# Reading a nanobody interface with a NarL/FixJ family response regulator

Target sequence: MASLTERETEVLACLGEGMTNGQIAGRLCLSEATVKGHVSRLLEKLGCDNRTRAGLLAYEAGLR

Starting nanobody sequence: QVQLQESGGGLVQTGGSLRLSCKASGRTDDIRDVAWSRQAPGKQREFVASIHWIVGPTYYSGSVKGRFTVSRDNAKETVYLQMNDLKPEDSAVYYCAARDKSNKYYDYDNYDYWGRGTQVTVSS

Here is the predicted structure of the unmutated complex.
């Protein structure tokens, strides 16, 4: 069954709020390098071409 | 490499309800989104509703919004279409379609895999 981890869901929600990697890193207490890795994996899992698409998907899903 | 099988169609009275199922099999981890479309005799196929395979945003045509609900059960790899307050104009063959993660389209017309369809007939 395809699913997101709790951390992946948190990063995706931040993308839906339009946050930068630096802002996400600060909010979630992660390095920017770790955030970049999560974003890359999220794009792959969701079938999104770019972070803007993933953010739109998260916003439309109502993720907080 | 993805197979889709619809079920749940049939004859129902105006104002009635039906629930359609679309069971996915094969390389289902490759699915990005799933849609329901329908085609009445002599008409073009039209988009009904869609849902993202993993995160769940849903989209509806204006003609069904408020009456139909698309949902998913990822454990069963199945997408549902709950159809309430059915009208004779909802009579059609209903198709399930799926889009691969590599597909570049986000419109309502470009799907990679299609089911064989299930007939819904709404009588007066």
């Amino acid at each position: 069954m395809a699913s997101l981890t709790e951390r992946e869901t948190e990063v995706l929600a931040c993308l839906g709020e339009g946050m930068t990697n630096g802002q996400i890193a600060g909010r979630l207490c992660l390095s920017e390098a770790t955030v970049k890795g999560h974003v890359s994996r999220l794009l792959e899992k969701l079938g999104c071409d770019n972070r803007t698409r993933a953010g739109l998907l998260a916003y439309e899903a109502g993720l907080r | 490499q993805v197979q889709l099988q619809e079920s749940g169609g049939g004859l129902v009275q105006t104002g009635g309800s039906l629930r359609l199922s679309c069971k996915a099999s094969g390389r289902t981890d490759d699915i990005r989104d799933v849609a329901w479309s329908r085609q009445a005799p002599g008409k073009q196929r039209e988009f009904v509703a869609s849902i993202h395979w993993i995160v769940g945003p849903t989209y509806y045509s204006g003609s069904v919004k408020g009456r139909f609900t698309v949902s998913r059960d990822n454990a069963k790899e199945t997408v549902y279409l709950q159809m309430n307050d059915l009208k004779p104009e909802d009579s059609a063959v209903y198709y399930c379609a799926a889009r691969d993660k590599s597909n570049k389209y986000y419109d309502y017309d470009n799907y990679d895999y299609w089911g064989r369809g299930t007939q819904v007939t709404v009588s007066s």

The target is a DNA-binding NarL/FixJ family response regulator from Actinomycetes, possibly a single domain of it. Numbering runs sequentially along each chain and follows no antibody scheme. All structures and binding effects described here are inferred by computation, not observed in experiments.

The site combines the target's N-terminal residues M1 to L4, a stretch from E44 to D49 where a helix gives way to a loop, and a helical surface bearing R53, L57, E60 and A61.

In the starting binder, CDR2 supplies much of the packing. Its H52 hydrogen-bonds to the backbone of target L46, while its I54, V55 and P57 lie against largely nonpolar surface. Binder R32 in CDR1 and K101 and Y106 in CDR3 gather around target G47, and framework N74 rests on target M1.

## CDR2 and CDR3 along the target's helices

Round 1 makes two binder mutations, Y to K at position 59 and K to R at position 101. The tyrosine hydrogen-bonds to target E60 and packs against it, while the original lysine bonds to the backbone of target K45 and touches K45 and G47. Predicted affinity rises, and both mutations are kept. Both hydrogen bonds disappear, however: K59 only grazes target E60, and R101 rests on target K45. Binder D29 gains contact with target A2. A positive charge near E60 may be favorable, but this round cannot separate the mutations.

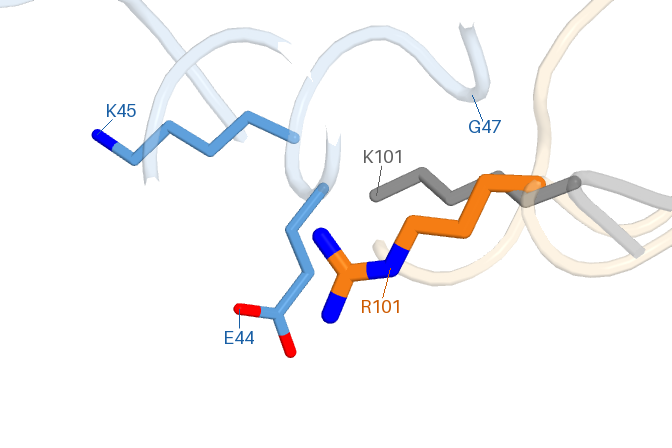
K to R at position 101 beside target E44, K45 and G47, with the old side chain gray, the new one orange and target residues blue. Throughout, dashed lines are the polar contacts of just the one model drawn; the discussion ignores those that don't recur across predictions.

Round 2 tries Y to N at position 105, a CDR3 residue with no lasting target contact. Predicted affinity is essentially unchanged, so the mutation is set aside. The asparagine also stays clear of the target, although neighboring K104 now meets target D49. The aromatic ring appears dispensable here.

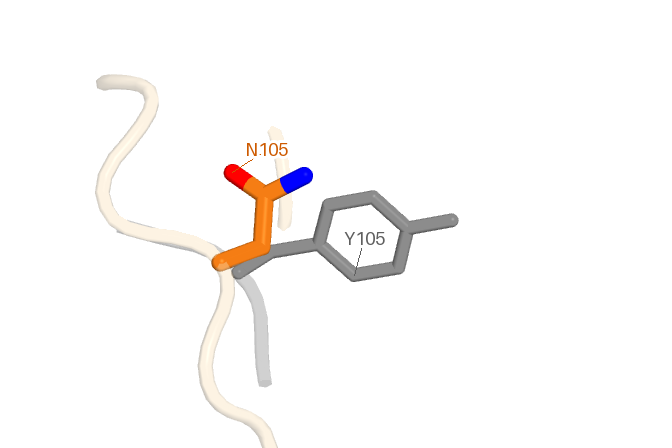
Y to N at position 105, with no target residue near enough to draw.

Round 3 combines P to V at position 57 with R to T at position 99. The proline lies against target L57, E60 and A61, whereas the arginine has no regular partner on the target. This design is predicted to bind better and becomes the best design so far. V57 covers the same residues, T99 remains off the interface, and binder R101 loses its packing against target K45. Valine may fit the helix better or relax the binder's backbone, though either mutation could be responsible.

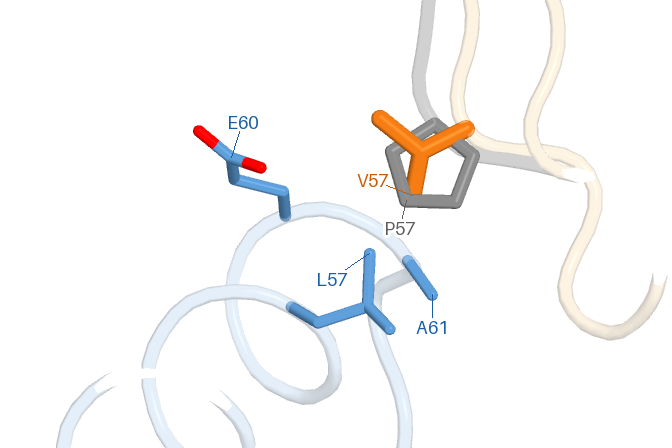
P to V at binder position 57, beside target L57, E60 and A61.

Round 4 introduces H to D at position 52 and Y to Q at position 106. The histidine bonds to the backbone of target L46 and contacts L46 and L57; the tyrosine bonds to the backbone of target G47 and leans on R53. The result is a large predicted loss, and neither mutation is kept. The binder can no longer be placed reliably. Putting a charge beside leucines and removing an aromatic ring are both plausible causes.

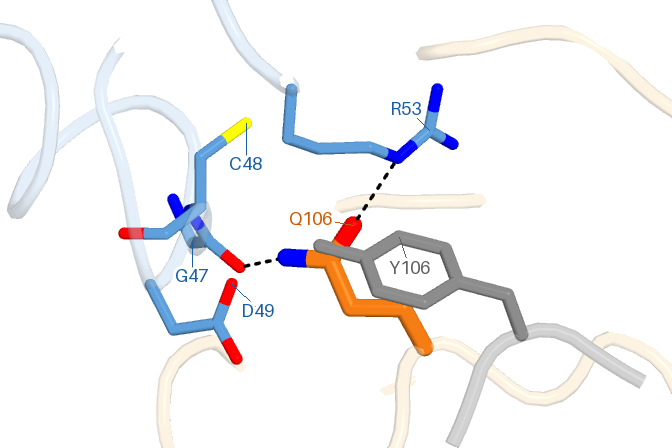
Y to Q at position 106, near target G47, C48, D49 and R53.

## CDR1 and the margins of the interface

Round 5 brings D to N at position 29, Y to N at position 105 and Y to F at position 111. Only D29 engages the target, touching A2 and hydrogen-bonding to its backbone. The combination is expected to help, and all three mutations carry forward. N29 reproduces the aspartate's contacts, and N105 and F111 form no stable ones, so the contacts leave this gain unexplained.

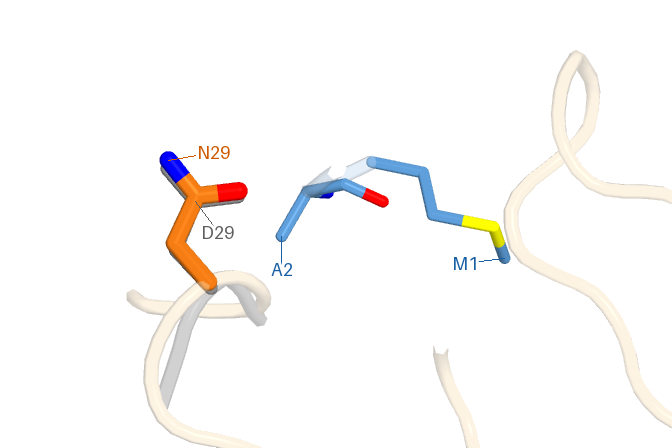
D to N at position 29, beside target M1 and A2.

Round 6 pairs R to L at position 32 with K to Y at position 104. The arginine rests on target G47 and the lysine on target D49. Predicted affinity falls sharply, and the pair is dropped. No dependable bound arrangement emerges. Both mutations remove a long, positively charged side chain from beside a loop that carries an aspartate, which may cost both fit and electrostatic attraction.

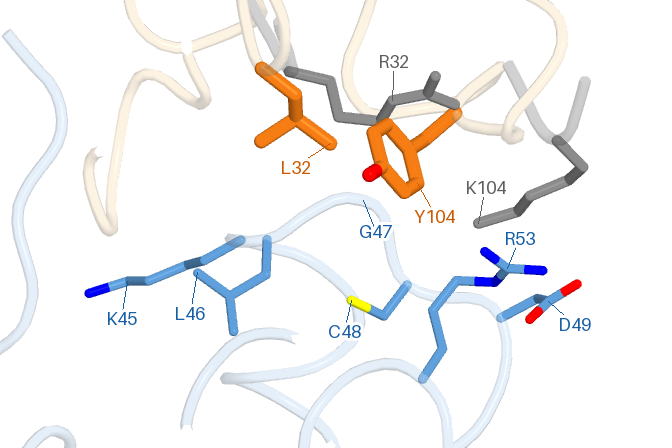
K to Y at position 104 and R to L at position 32, overlaid on the earlier design's pose with target K45 to D49 and R53.

Round 7 tests D to N at position 109, a CDR3 residue without a steady hold on the target. The variant is about level by the score and is not adopted. N109 finds no partner either, suggesting that this negative charge matters little.

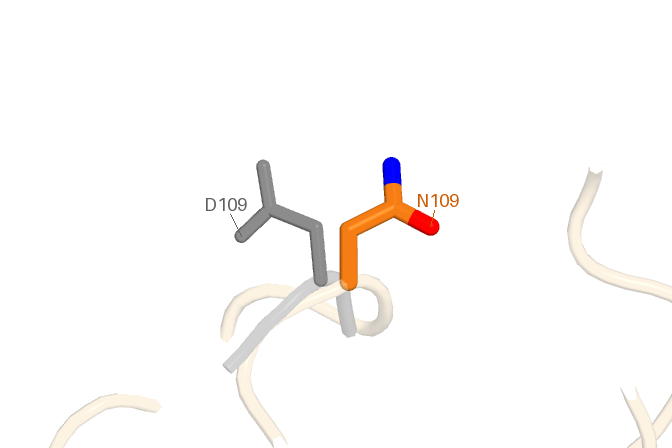
D to N at position 109, with no target residue within drawing range.

Round 8 makes the reversion K to Y at position 59. In the best design so far, this lysine forms a salt bridge with target E60. The reversion is expected to hurt, so K59 stays. The restored tyrosine only brushes E60. Because this mutation comes alone, it supports the inference that a positive charge suits the neighborhood of this glutamate.

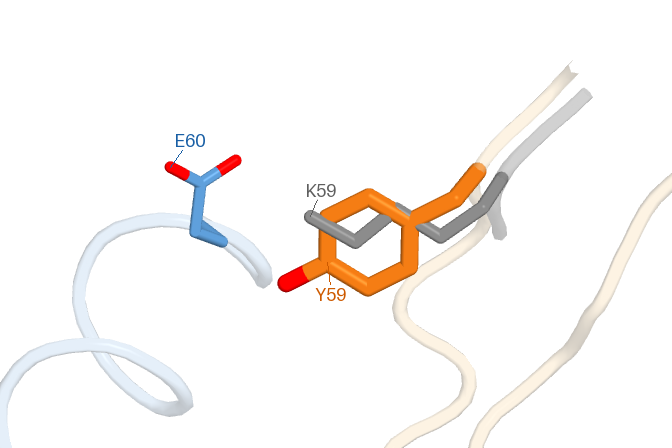
K to Y at position 59, opposite target E60.

Round 9 changes Y to P at position 108, where the tyrosine makes no persistent target contact. The design is superior by the score, and P108 is retained. Proline adds no contact that would explain this. Its ring restricts backbone rotation, so it might steady CDR3 in a useful shape.

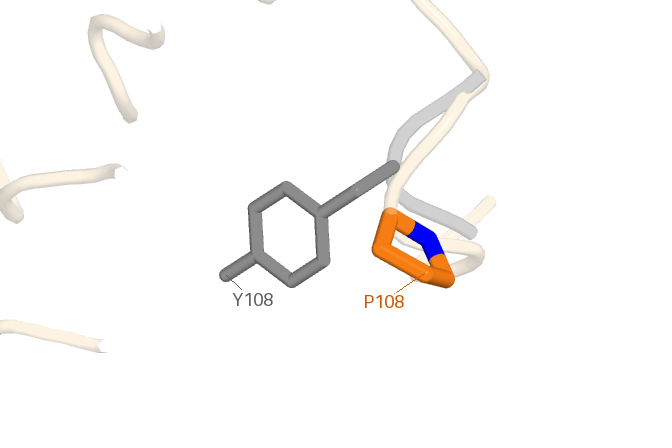
Y to P at position 108, with no target residue close enough to show.

## Around the target's G47 loop and N-terminus

Round 10 examines Y to R at position 106. The tyrosine now hydrogen-bonds to the backbones of target G47 and D49 and packs against D49 and R53. The variant is predicted to bind much worse and is discarded. Arginine still touches target R53, but loses the hydrogen bonds and brings like charges together. Repulsion probably adds to a more general cost, the loss of tyrosine's particular fit against this loop.

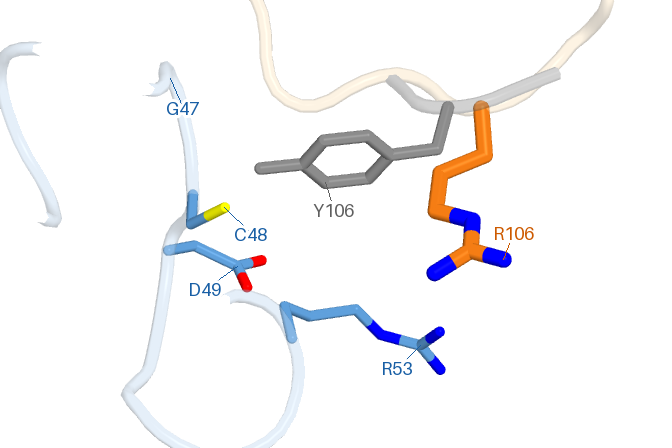
Y to R at position 106, alongside target G47, C48, D49 and R53.

Round 11 joins I to D at position 54 with Y to N at position 106. The isoleucine nestles among target A2, L4, K45 and L46, and the tyrosine spans target G47, D49 and R53. A large predicted loss follows, and the best design so far stands. The binder's placement becomes uncertain. Aspartate is costly to bury in nonpolar surroundings, and asparagine may be too short to replace tyrosine, but their shares cannot be separated.

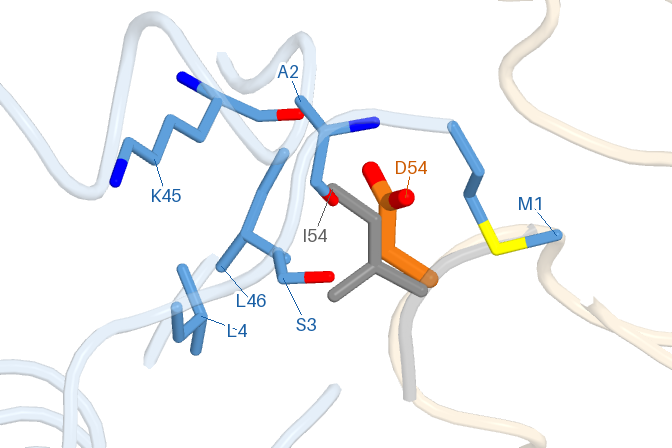
I to D at position 54, among target M1 to L4, K45 and L46.

Round 12 makes R to Q at position 32 and I to L at position 54. The old residues contact target G47 and the patch around target L4 and L46, respectively. This pair is far inferior by the score and is not kept. There is no trustworthy pose to inspect. Although the mutations look mild, either arginine's charge and reach or isoleucine's branching may be important.

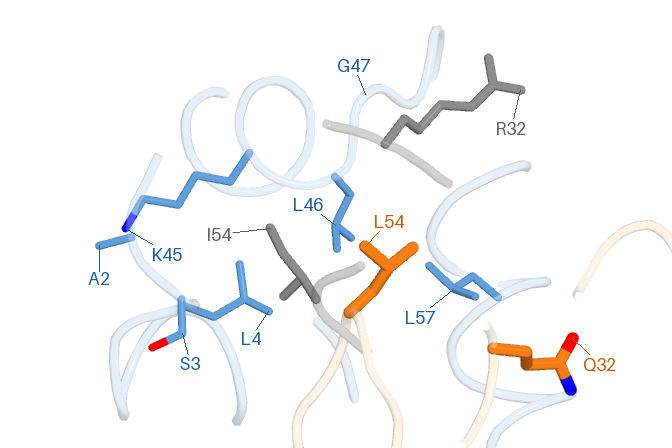
I to L at position 54 and R to Q at position 32, with target A2 to L4, K45 to G47 and L57.

Round 13 tries the reversion N to D at position 29, where asparagine touches target A2 and bonds to its backbone. Predicted affinity holds about steady, and N29 remains. Aspartate makes the same contacts, as either side chain can accept a hydrogen bond. The gain in round 5 may therefore owe more to F111 or to the combination, though F111 has not been tested alone.

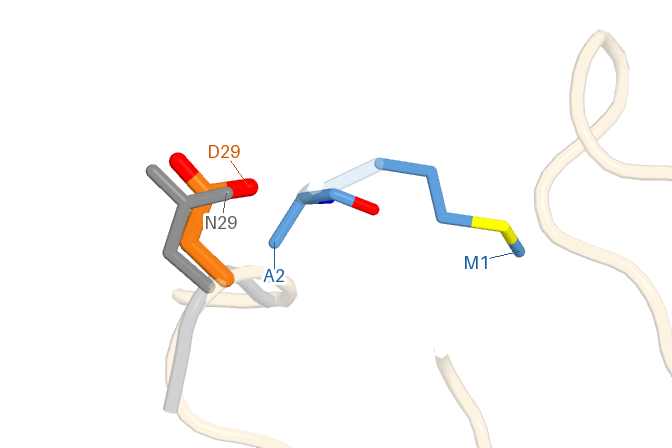
N to D at position 29, next to target M1 and A2.

Round 14 repeats N to D at position 29 and adds R to S at position 32, altering the residues that meet target A2 and G47. Predicted affinity falls steeply, and both are left behind. D29 bonds to the backbones of target M1 and A2 and packs against M1, which binder N74 no longer does. S32 scarcely reaches target L46 and G47. Since D29 alone is neutral, the loss points to position 32, where serine is probably too short to cover G47.

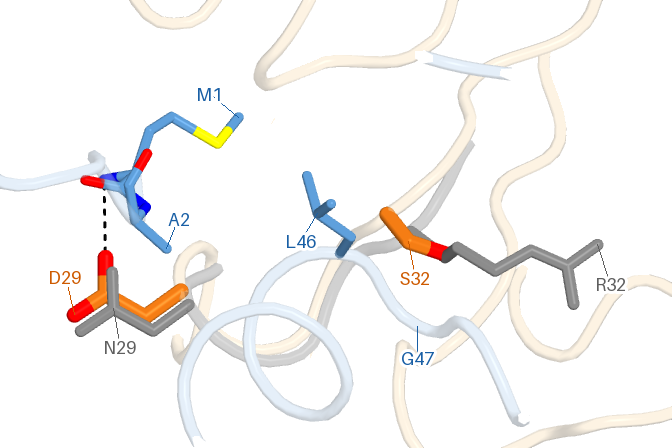
N to D at position 29 and R to S at position 32, near target M1, A2, L46 and G47.

## The rim at target K45 and the surrounding contacts

Round 15 alters CDR3 with R to W at position 101, K to R at position 104 and Y to S at position 106. R101 only skims target E44, K45 and G47, K104 lies on target D49, and Y106 holds target G47, D49 and R53. The set is expected to hurt badly and is rejected. Modelling yields no convincing complex. Losing Y106 could be enough, given round 10, but the other mutations may contribute.

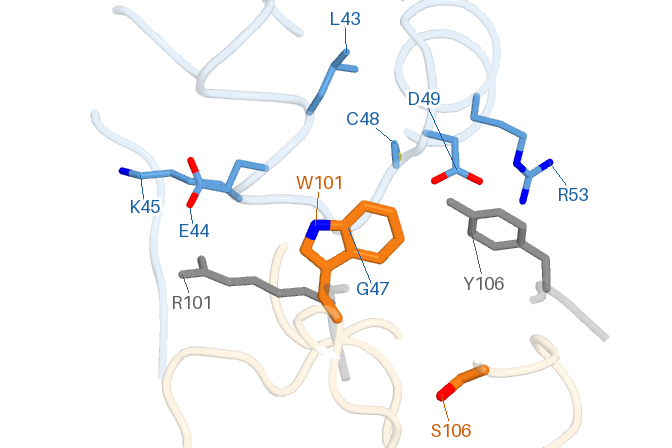
R to W at position 101 and Y to S at position 106, with target L43 to K45, G47 to D49 and R53.

Round 16 combines V to L at position 57 with R to K at position 101. The valine sits against target L57, E60 and A61, and the arginine lightly touches the rim around target K45. The design is predicted to bind far worse, so neither mutation stays. The new leucine keeps valine's partners, K101 regains its starting contacts, and K104 bonds to the backbone of target G47. However, binder I54 loses target K45, and binder Y106 loses both its bond and its packing with target D49. One or both mutations may shift the binder, trading valuable contacts for less useful ones.

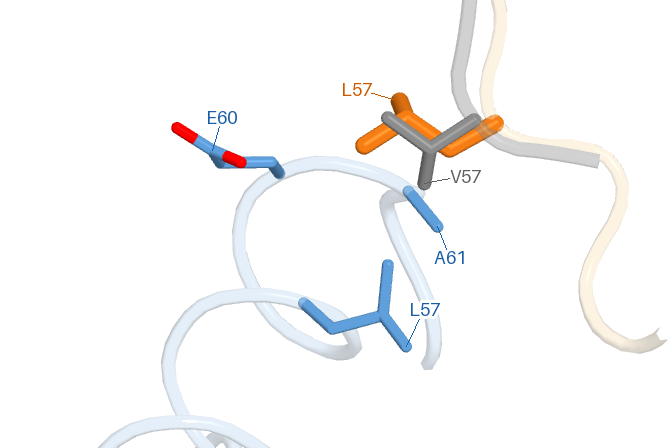
V to L at binder position 57, facing target L57, E60 and A61.

Round 17 applies R to E at position 32, R to L at position 101 and Y to I at position 106. All three old residues border target G47, R101 only loosely, and Y106 also engages target D49 and R53. The predicted loss is large, and nothing carries forward. The binder has no well-defined position on the target. Charge reversal at 32 and loss of the tyrosine's hydrogen bonding are reasonable suspects, though neither is isolated.

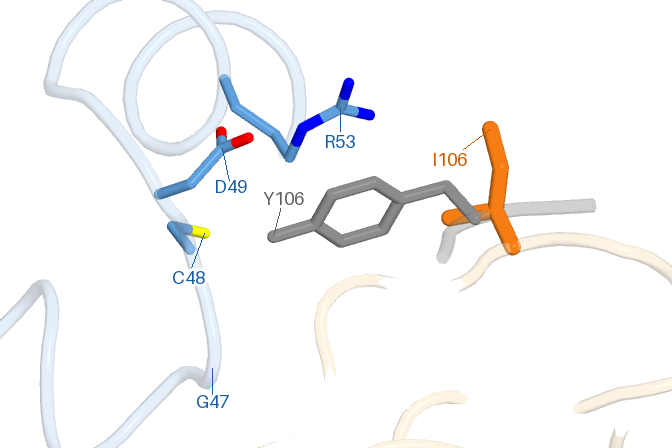
Y to I at position 106, superimposed on the earlier design's pose beside target G47, C48, D49 and R53.

Round 18 tests N to F at position 29 with R to Q at position 101. The asparagine bonds to the backbone of target A2, while the arginine grazes target E44, K45 and G47. The variant is much inferior by the score and is set aside. Its contacts are too uncertain to read. Phenylalanine adds bulk and cannot make that side-chain hydrogen bond, and glutamine removes a charge near target E44; either could matter.

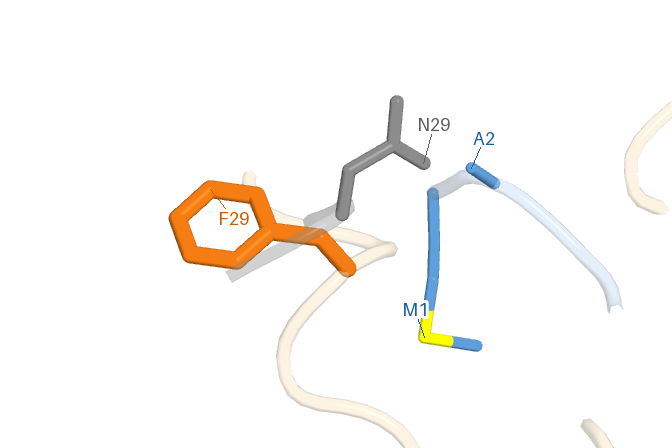
N to F at position 29, by target M1 and A2.

## The whole interface

The best design overall comes from round 9: QVQLQESGGGLVQTGGSLRLSCKASGRTNDIRDVAWSRQAPGKQREFVASIHWIVGVTKYSGSVKGRFTVSRDNAKETVYLQMNDLKPEDSAVYYCAATDRSNKNYDPDNFDYWGRGTQVTVSS

It carries N29, V57, K59, T99, R101, N105, P108 and F111, and is predicted to bind far better than the starting nanobody, with a confidently modelled interface.

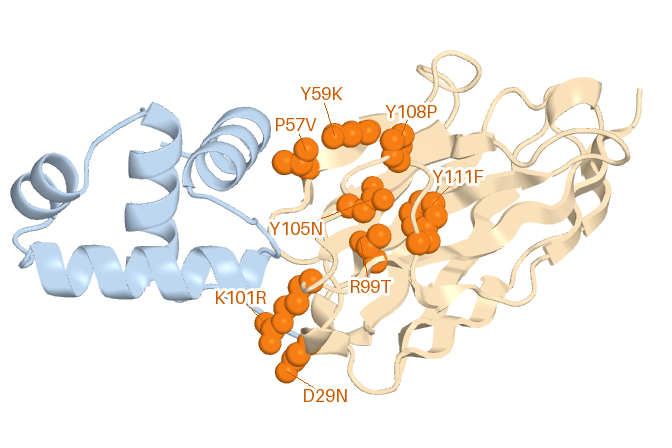
The final complex, with the target pale blue, the binder pale orange and side chains that differ from the start shown as orange spheres.

The predictions favor a binder that grips the target's exposed backbone and covers the adjacent nonpolar surface. At the target's G47 to D49 loop, the clearest preferences are tyrosine at binder position 106, offering both a ring and hydrogen bonding, and a long arginine at 32. Binder K104 adds packing against target D49.

In CDR2, the favored arrangement has H52 bonded to the backbone of target L46, with the compact, branched I54, V55 and V57 against the target's leucines. That evidence comes from contacts and combined mutations, so individual preferences are less certain. Lysine is favored over tyrosine at binder position 59, although its salt bridge to target E60 is not a steady feature of the final model.

At the target's N-terminus, a small hydrogen-bonding residue, N or D, suits binder position 29, while binder W53, N74 and E77 surround target M1. Away from direct contact, proline is favored at binder position 108.

The predictions argue against replacing binder Y106 or R32, crowding target R53 with positive charge and, more tentatively, putting acidic side chains against the target's leucines. Even conservative swaps deserve caution, since the pairs that put leucine at binder position 54 or 57 both bring large predicted losses.